# Side-chain changes in a nanobody against a Kribbella substrate-binding protein

The nanobody covered a surface of a Kribbella substrate-binding family protein where a helix bearing several charged residues lies beside a strand. In the starting model, CDR2 rested on the helix and CDR3 ran along the strand. All structures and outcomes here were computed, and no nanobody was made or assayed.

Target sequence: MLGYFVETFLMTPTEQDRVRNLLLGFADRAGSQMTAIYMEALDSQPAAIEALIEAARRGDVSAVAITAADSIAAPYRRELDDAGVRLLIARDSP

Starting nanobody: EVQLVESGGGVVQPGGSLRLSCAASGFTLGDYPMYWYRQAAGIERELIASIFRDGSTFYVKSVKGRFTISRDNSENTMYLQMNSLRAEDTGLYYCAKVKRYSATIINFGNPDSFYWGQGTLVTVSS

Backbone model:
């Protein structure tokens, strides 16, 4: 399983870690290993999503955990769907 | 320069306990997420536990409830308390720090993403 999230304005390193911990815990509860977590930085081109799609095209991943349904723009969602990759919304366990 | 030195490994019977240490230098350990990995013979290193900057922790299912990660900022040292040890816990145990804390990609399966210690061997046998 891969993880993906988007850096928000004024997001601190500690807040980034909390998102990474959420994604790690989600994969573990789903019985999957989190192999990599991708963060789309505010000041970059969409390089993280393109790297994620390249990893998914190599066929060694079945799912991507995201923090919200709109974390990934529609063209990239279609590319992941074409590669047979499922999108899963990571949720804290109540 | 970043250095990590693991210690505390040894031979122990099933059901026994060990405490591993990871002494850090070249950085303040409490300012970064830190990780424990283990490597059994013939298998790639696997992430087993994490401690984050705010002190929150993550454990894989196979060690949750048996292993406890902690740190002592005054000693710049991270610990792994391992209880109820099983034969399948046998392996080399490594502590790890990401090379770039603000990295856009953390690849947990790529050794080049981390600084590593030398590892400390844990053997669980009767």
């Amino acid at each position: 399983m891969l993880g993906y999230f988007v850096e928000t304005f004024l997001m601190t390193p500690t807040e980034q870690d909390r998102v990474r911990n959420l994604l790690l815990g989600f994969a573990d509860r789903a019985g999957s290993q989190m192999t990599a977590i991708y963060m789309e930085a505010l000041d970059s081109q969409p390089a993280a999503i393109e790297a994620l799609i390249e990893a998914a095209r190599r066929g060694d991943v079945s799912a991507v955990a995201i923090t919200a349904a709109d974390s990934i723009a529609a063209p990239y969602r279609r590319e992941l769907d074409d590669a047979g990759v499922r999108l899963l919304i990571a949720r804290d366990s109540p | 320069e970043v250095q990590l030195v693991e210690s505390g490994g040894g031979v122990v019977q099933p059901g026994g306990s060990l405490r591993l240490s990871c002494a850090a230098s070249g950085f303040t350990l409490g300012d970064y997420p830190m990780y424990w990995y283990r490597q059994a013979a013939g298998i790639e290193r696997e992430l087993i536990a994490s401690i984050f900057r705010d002190g929150s922790t993550f454990y894989v299912k196979s060690v949750k409830g048996r292993f406890t990660i902690s740190r002592d900022n005054s000693e710049n040292t991270m610990y792994l308390q391992m209880n109820s040890l099983r034969a399948e816990d046998t392996g080399l145990y490594y502590c790890a720090k990401v090379k770039r804390y603000s990295a856009t990609i953390i690849n947990f399966g790529n050794p080049d993403s981390f600084y590593w210690g030398q590892g400390t061997l844990v053997t669980v046998s009767s």

Numbering is sequential along each chain, not by an antibody scheme, and residues are the nanobody's unless labelled as the target's. Each step modified the working design, the best variant up to that point, and was compared with it. Changes were carried forward only where stated.

## Step 1: F58W+T104M+F108Y

F58 in CDR2 lay against target L24, G25 and D28. In CDR3, T104 and F108 made backbone hydrogen bonds to target M39 and T35, respectively, and F108 nestled among target L24, M34, T35 and I37. The variant ranked far worse and could not be placed reliably. The enlarged aromatic side chains may have fitted poorly.

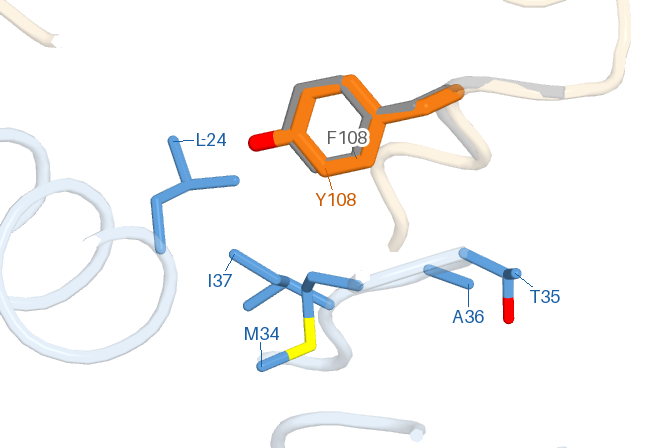
F108Y beside target L24, M34, T35 and I37, with the old side chain gray, the new one orange and target residues blue. These views use one predicted model apiece and draw its polar contacts as dashes; the text follows the consensus of the predictions, so the two can differ.

## Step 2: R53W+A103W

R53 in CDR2 grazed target P13, T14 and D17, while the backbone of A103 in CDR3 hydrogen-bonded to target R20. The pair was predicted to be very harmful. No dependable binding arrangement emerged, perhaps because two bulky indoles were hard to accommodate.

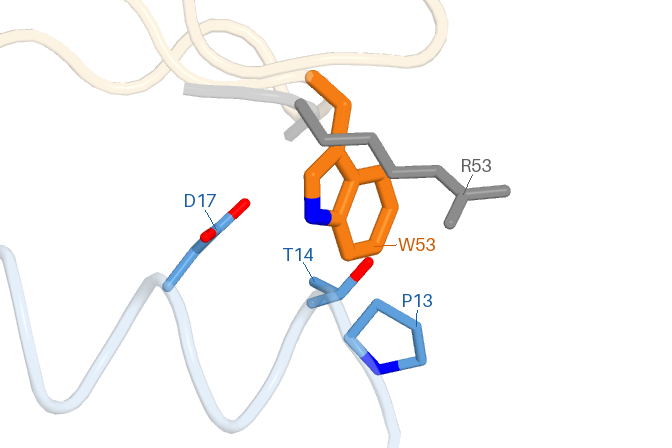
R53W, overlaid on the earlier design's pose, near target P13, T14 and D17.

## Step 3: P33K+F58Y+Y101R

P33 in CDR1 brushed target D17, F58 covered the helix, and Y101 in CDR3 hydrogen-bonded to target D17 and the backbone of target P13. This variant scored far below the working design. Its placement was uncertain, leaving no contacts to explain the drop.

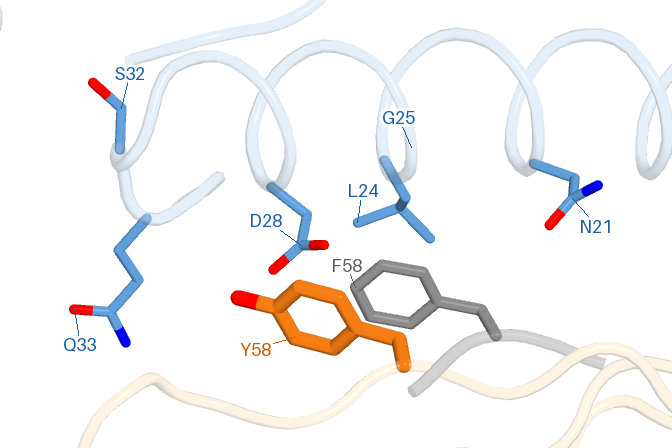
F58Y with target N21, L24, G25 and D28.

## Step 4: D54N+I105M+F108Y

D54 in CDR2 touched target T14 and formed a salt bridge with target R18. I105 in CDR3 leaned on target Y38, and F108 sat between helix and strand. Together, the changes were expected to hurt badly. The new contacts were unresolved, although losing the charge that paired with target R18 may have contributed.

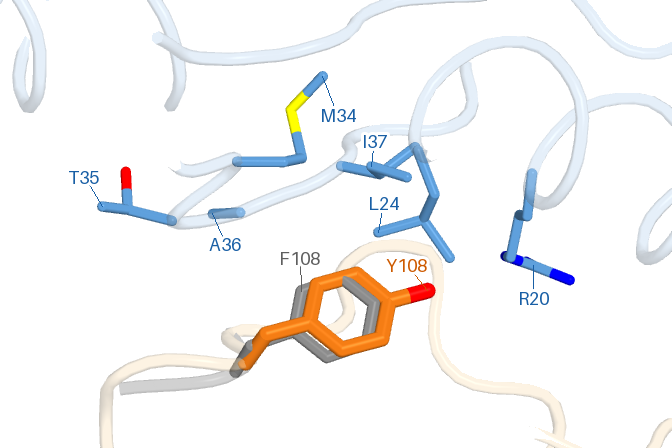
F108Y with target R20, L24, M34 and I37.

## Step 5: F58Y+I105M

F58 and I105 offered nonpolar surfaces to the helix and target Y38, respectively. The variant ranked worse, with no trustworthy model of the complex. The added hydroxyl, the more flexible methionine or both could have been responsible.

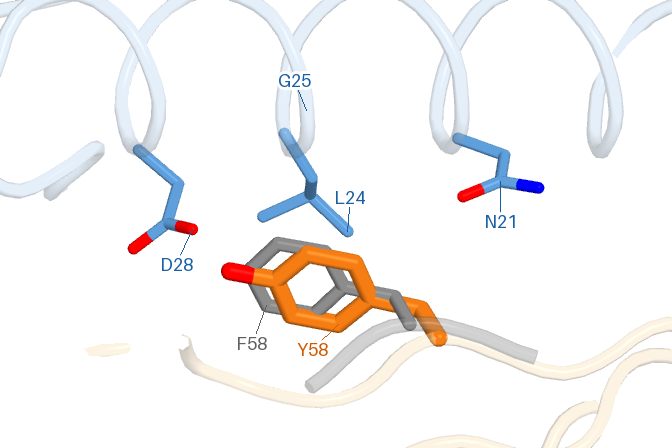
F58Y beside target L24, G25 and D28.

## Step 6: F52Q+A103F+F108N

F52 in CDR2 rested on target D17 and N21, A103 bonded to target R20, and F108 occupied its largely hydrophobic patch. The combination was predicted to be very harmful. Its binding geometry was unclear, but replacing two rings with amides plausibly sacrificed packing.

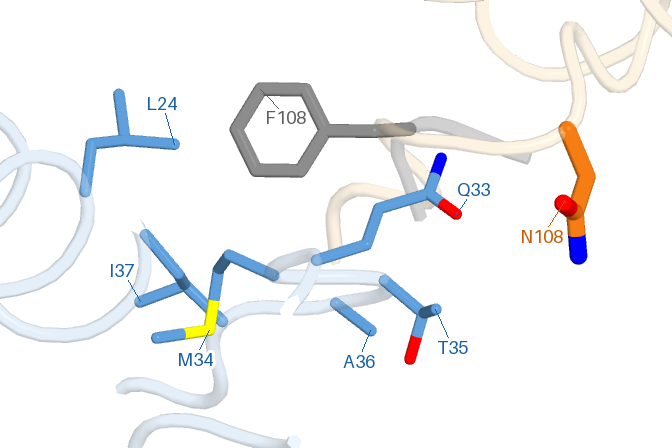
F108N, overlaid on the earlier design's pose, near target L24, M34 and I37.

## Step 7: T104V+N107Y

Along the strand, T104 paired with the backbone of target M39, and N107 contacted target A36. The variant scored below the working design and had no reliable placement. Valine can make the same backbone bond, so the cause remained open.

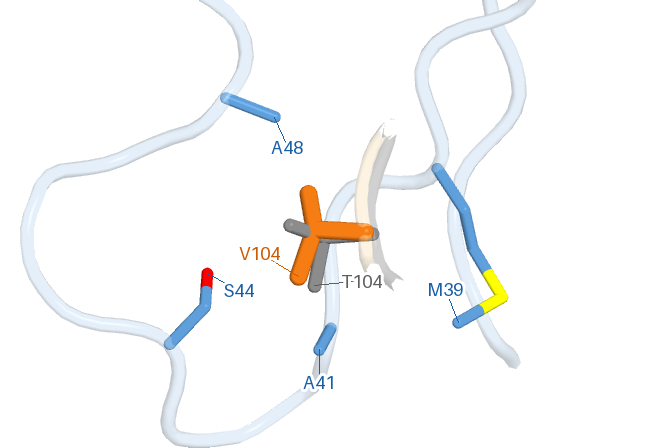
T104V near target M39 and A41.

## Step 8: R53E+T104I+F108I

R53 lay near target D17, while T104 and F108 bonded to the strand. This set ranked far worse, and the complex was modelled without confidence. Glutamate might have repelled target D17, and isoleucine might have been a poor substitute for a flat ring.

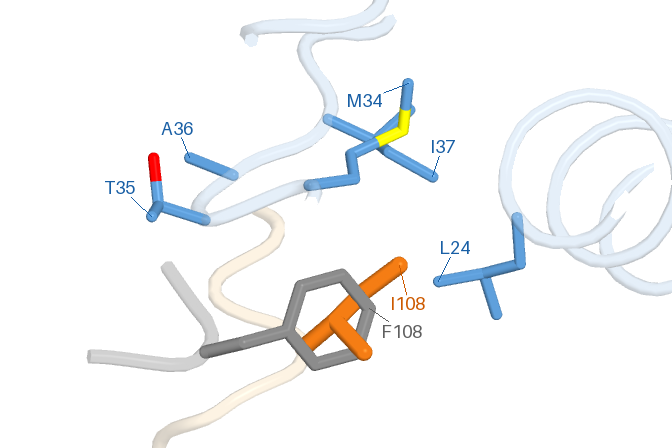
F108I among target L24, M34, T35 and I37.

## Step 9: I106L+N107D+G109R

In CDR3, I106 touched target R20 and paired with the backbone of target I37, N107 met target A36, and G109 scarcely reached target T35. The variant ranked better and became the working design. L106 kept the backbone bond but no longer packed against target R20, D107 still met target A36, and Y101 lost its bond to target P13. R109 now lay against target T35, a possible source of the gain, though it was not tested alone.

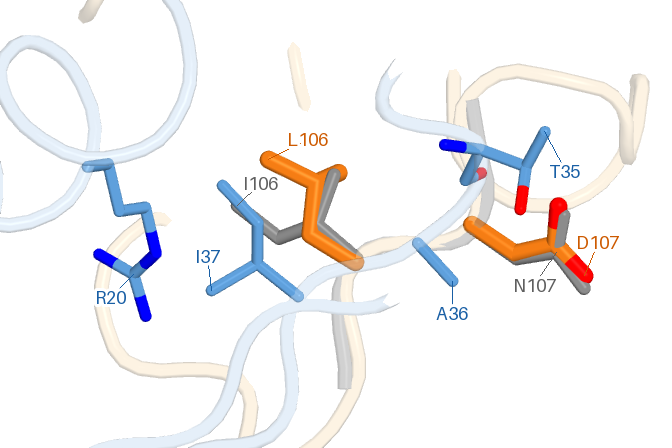
I106L+N107D with target R20, T35, A36 and I37.

## Step 10: T104S+L106I+R109G

T104 and L106 made backbone bonds to target M39 and I37, and R109 covered target T35. These changes, two of them reversions, were expected to hurt. Both bonds survived and I106 regained contact with target R20, but glycine left target T35 almost untouched. That loss, or removal of threonine's methyl group, may have outweighed the recovered contact.

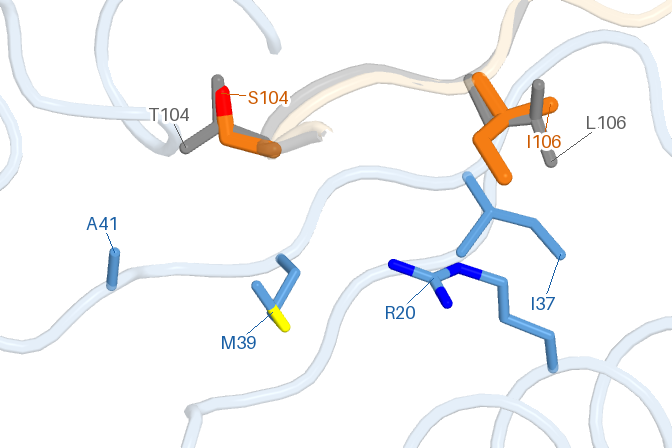
T104S+L106I with target R20, I37 and M39.

## Step 11: R53H

R53 made only glancing contact with target P13, T14 and D17. Histidine scored far below it, despite packing against target T14 and hydrogen-bonding to target T14 and D17. These contacts did not explain the result; arginine's positive charge may have mattered near the acidic target D17.

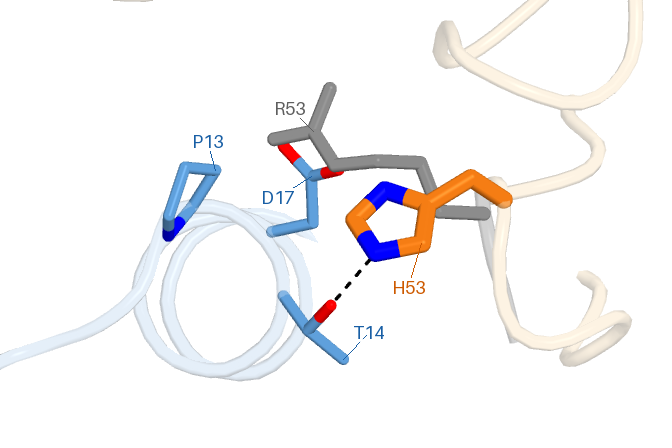
R53H beside target P13, T14 and D17.

## Step 12: T57S+F108S+R109V

T57 in CDR2 skimmed target N21, F108 spanned helix and strand, and R109 contacted target T35. The changes were predicted to be very harmful, and no clear binding mode emerged. A small, polar serine probably could not replace the ring's packing, although the other changes may have contributed.

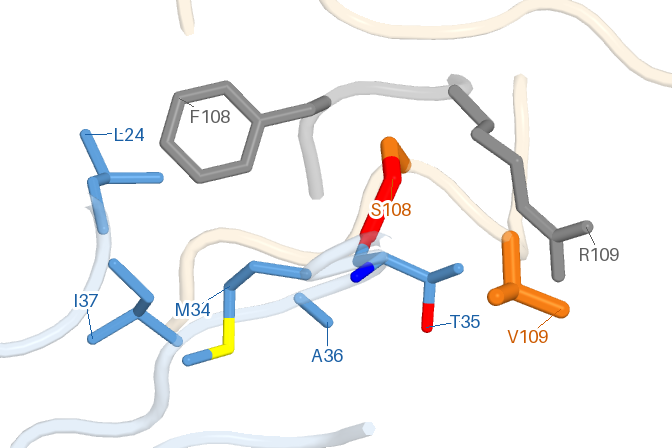
F108S+R109V near target L24, M34, T35 and I37.

## Step 13: Y101I+S102N

Y101 leaned on target P13, and S102 lightly touched target Q16 and M39. The pair scored above the working design and was carried forward. I101 only grazed target R20, and N102 kept the same faint contacts as serine, so the interface offered no evident explanation.

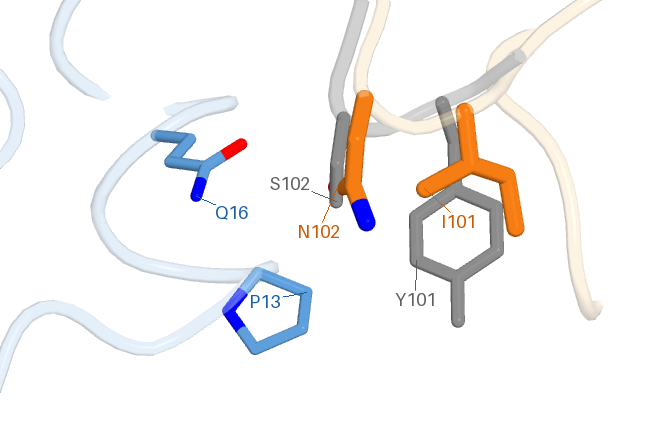
Y101I+S102N with target P13 and Q16.

## Step 14: S56R+T57D

Both CDR2 residues sat just within reach of target N21. Changing them was expected to hurt substantially. R56 pressed against target R18, D57 remained marginal, and framework K61 lost its packing against target D28. Repulsion between the two arginines was a plausible cause.

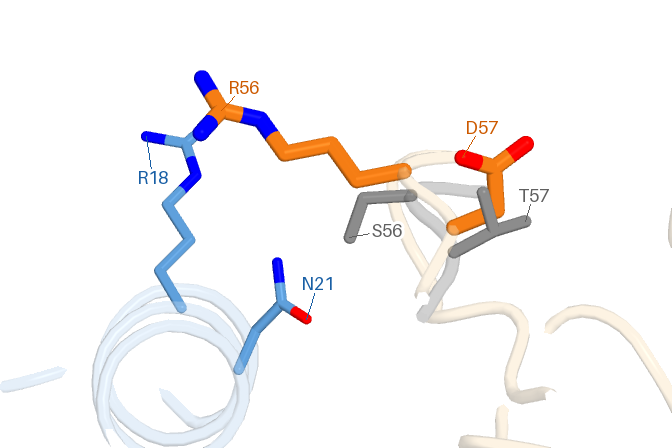
S56R+T57D beside target R18 and N21.

## Step 15: A103P

At this stage, A103 only brushed target R20 and M39. Proline was predicted to be helpful and entered the working design. It packed against target R20 and hydrogen-bonded to it through the backbone, while N102 settled against target Q16. Proline restricts backbone rotation and may have held CDR3 in a suitable shape.

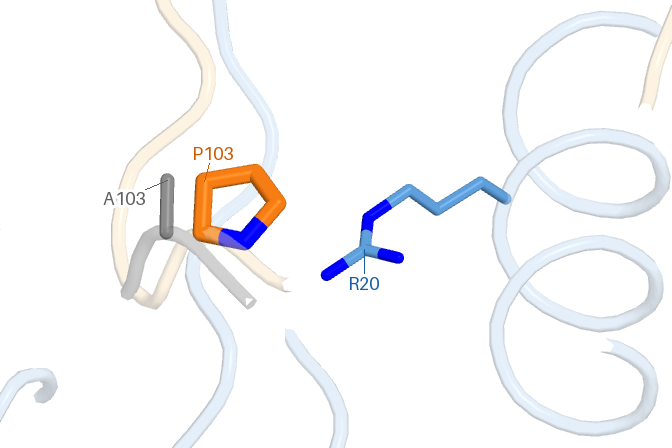
A103P next to target R20.

## Step 16: F52H

F52 lay across target D17 and N21 on the helix. Histidine ranked far worse, although it kept both contacts and added a hydrogen bond to target N21. The larger, nonpolar ring may have packed better, and burying histidine costs hydrogen bonds to water.

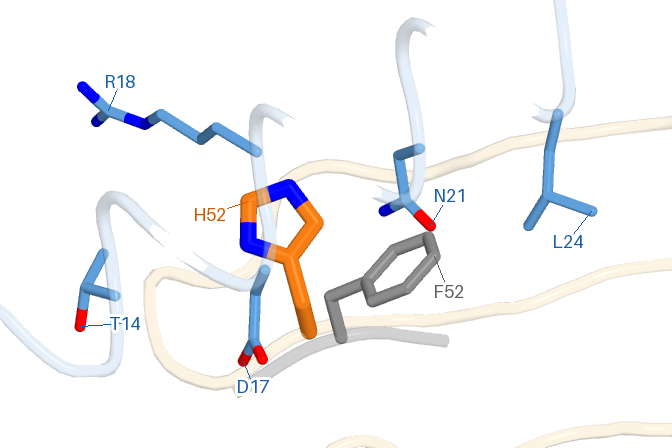
F52H with target D17, N21 and their neighbours.

## Step 17: F52D+N102W

F52 contacted target D17 and N21, and N102 rested on target Q16. The variant scored far below the working design. W102 reached target E7, P13 and Q16, while the nanobody's L47 met target L24 and its S50 hydrogen-bonded to target N21. However, D52 put a negative charge against target D17; that repulsion and the missing ring probably outweighed the additions.

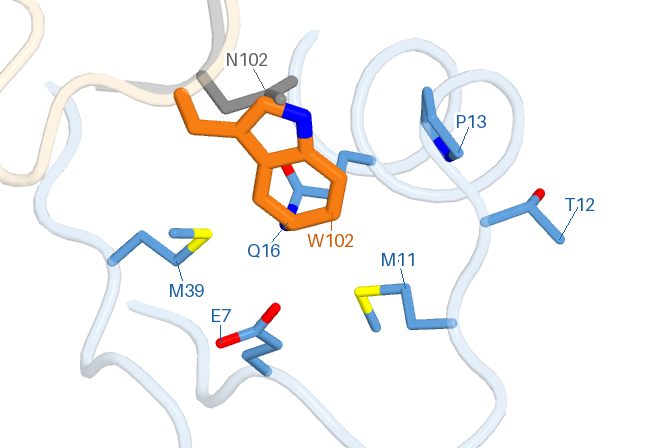
N102W among target E7, P13, Q16 and M39.

## Y101I+S102N+A103P+I106L+N107D+G109R

The best design overall combined the changes from steps 9, 13 and 15, all in CDR3. It ranked far better than the starting nanobody, and its interface was predicted with confidence.

Final sequence: EVQLVESGGGVVQPGGSLRLSCAASGFTLGDYPMYWYRQAAGIERELIASIFRDGSTFYVKSVKGRFTISRDNSENTMYLQMNSLRAEDTGLYYCAKVKRINPTILDFRNPDSFYWGQGTLVTVSS

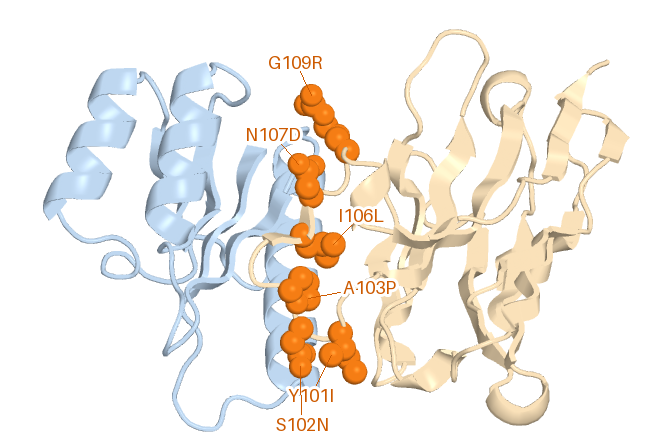
The final complex, with the target pale blue, the nanobody pale orange and side chains that differ from the start as orange spheres.

## What this target wants from a binder

Along the strand, the predictions favored a CDR3 whose backbone paired with target M39, I37 and T35 through positions 104, 106 and 108. Proline was preferred to alanine at 103, beside target R20. The best design kept hydrophobic I105 on target Y38 and F108 among target L24, M34 and I37. Every variant replacing F108 ranked far worse, though each carried other changes. Likewise, I101 with N102, and L106 with D107 and R109, were supported only as groups.

On the helix, single changes favored phenylalanine at 52 and arginine at 53 over histidine. The final model paired R53 with target D17 and D54 with target R18 in salt bridges, with F58 over target L24, G25 and D28. The predictions disfavored polar replacements for F52 and variants placing like charges beside target D17 or R18. Extra hydrogen bonds alone did not ensure a better rank.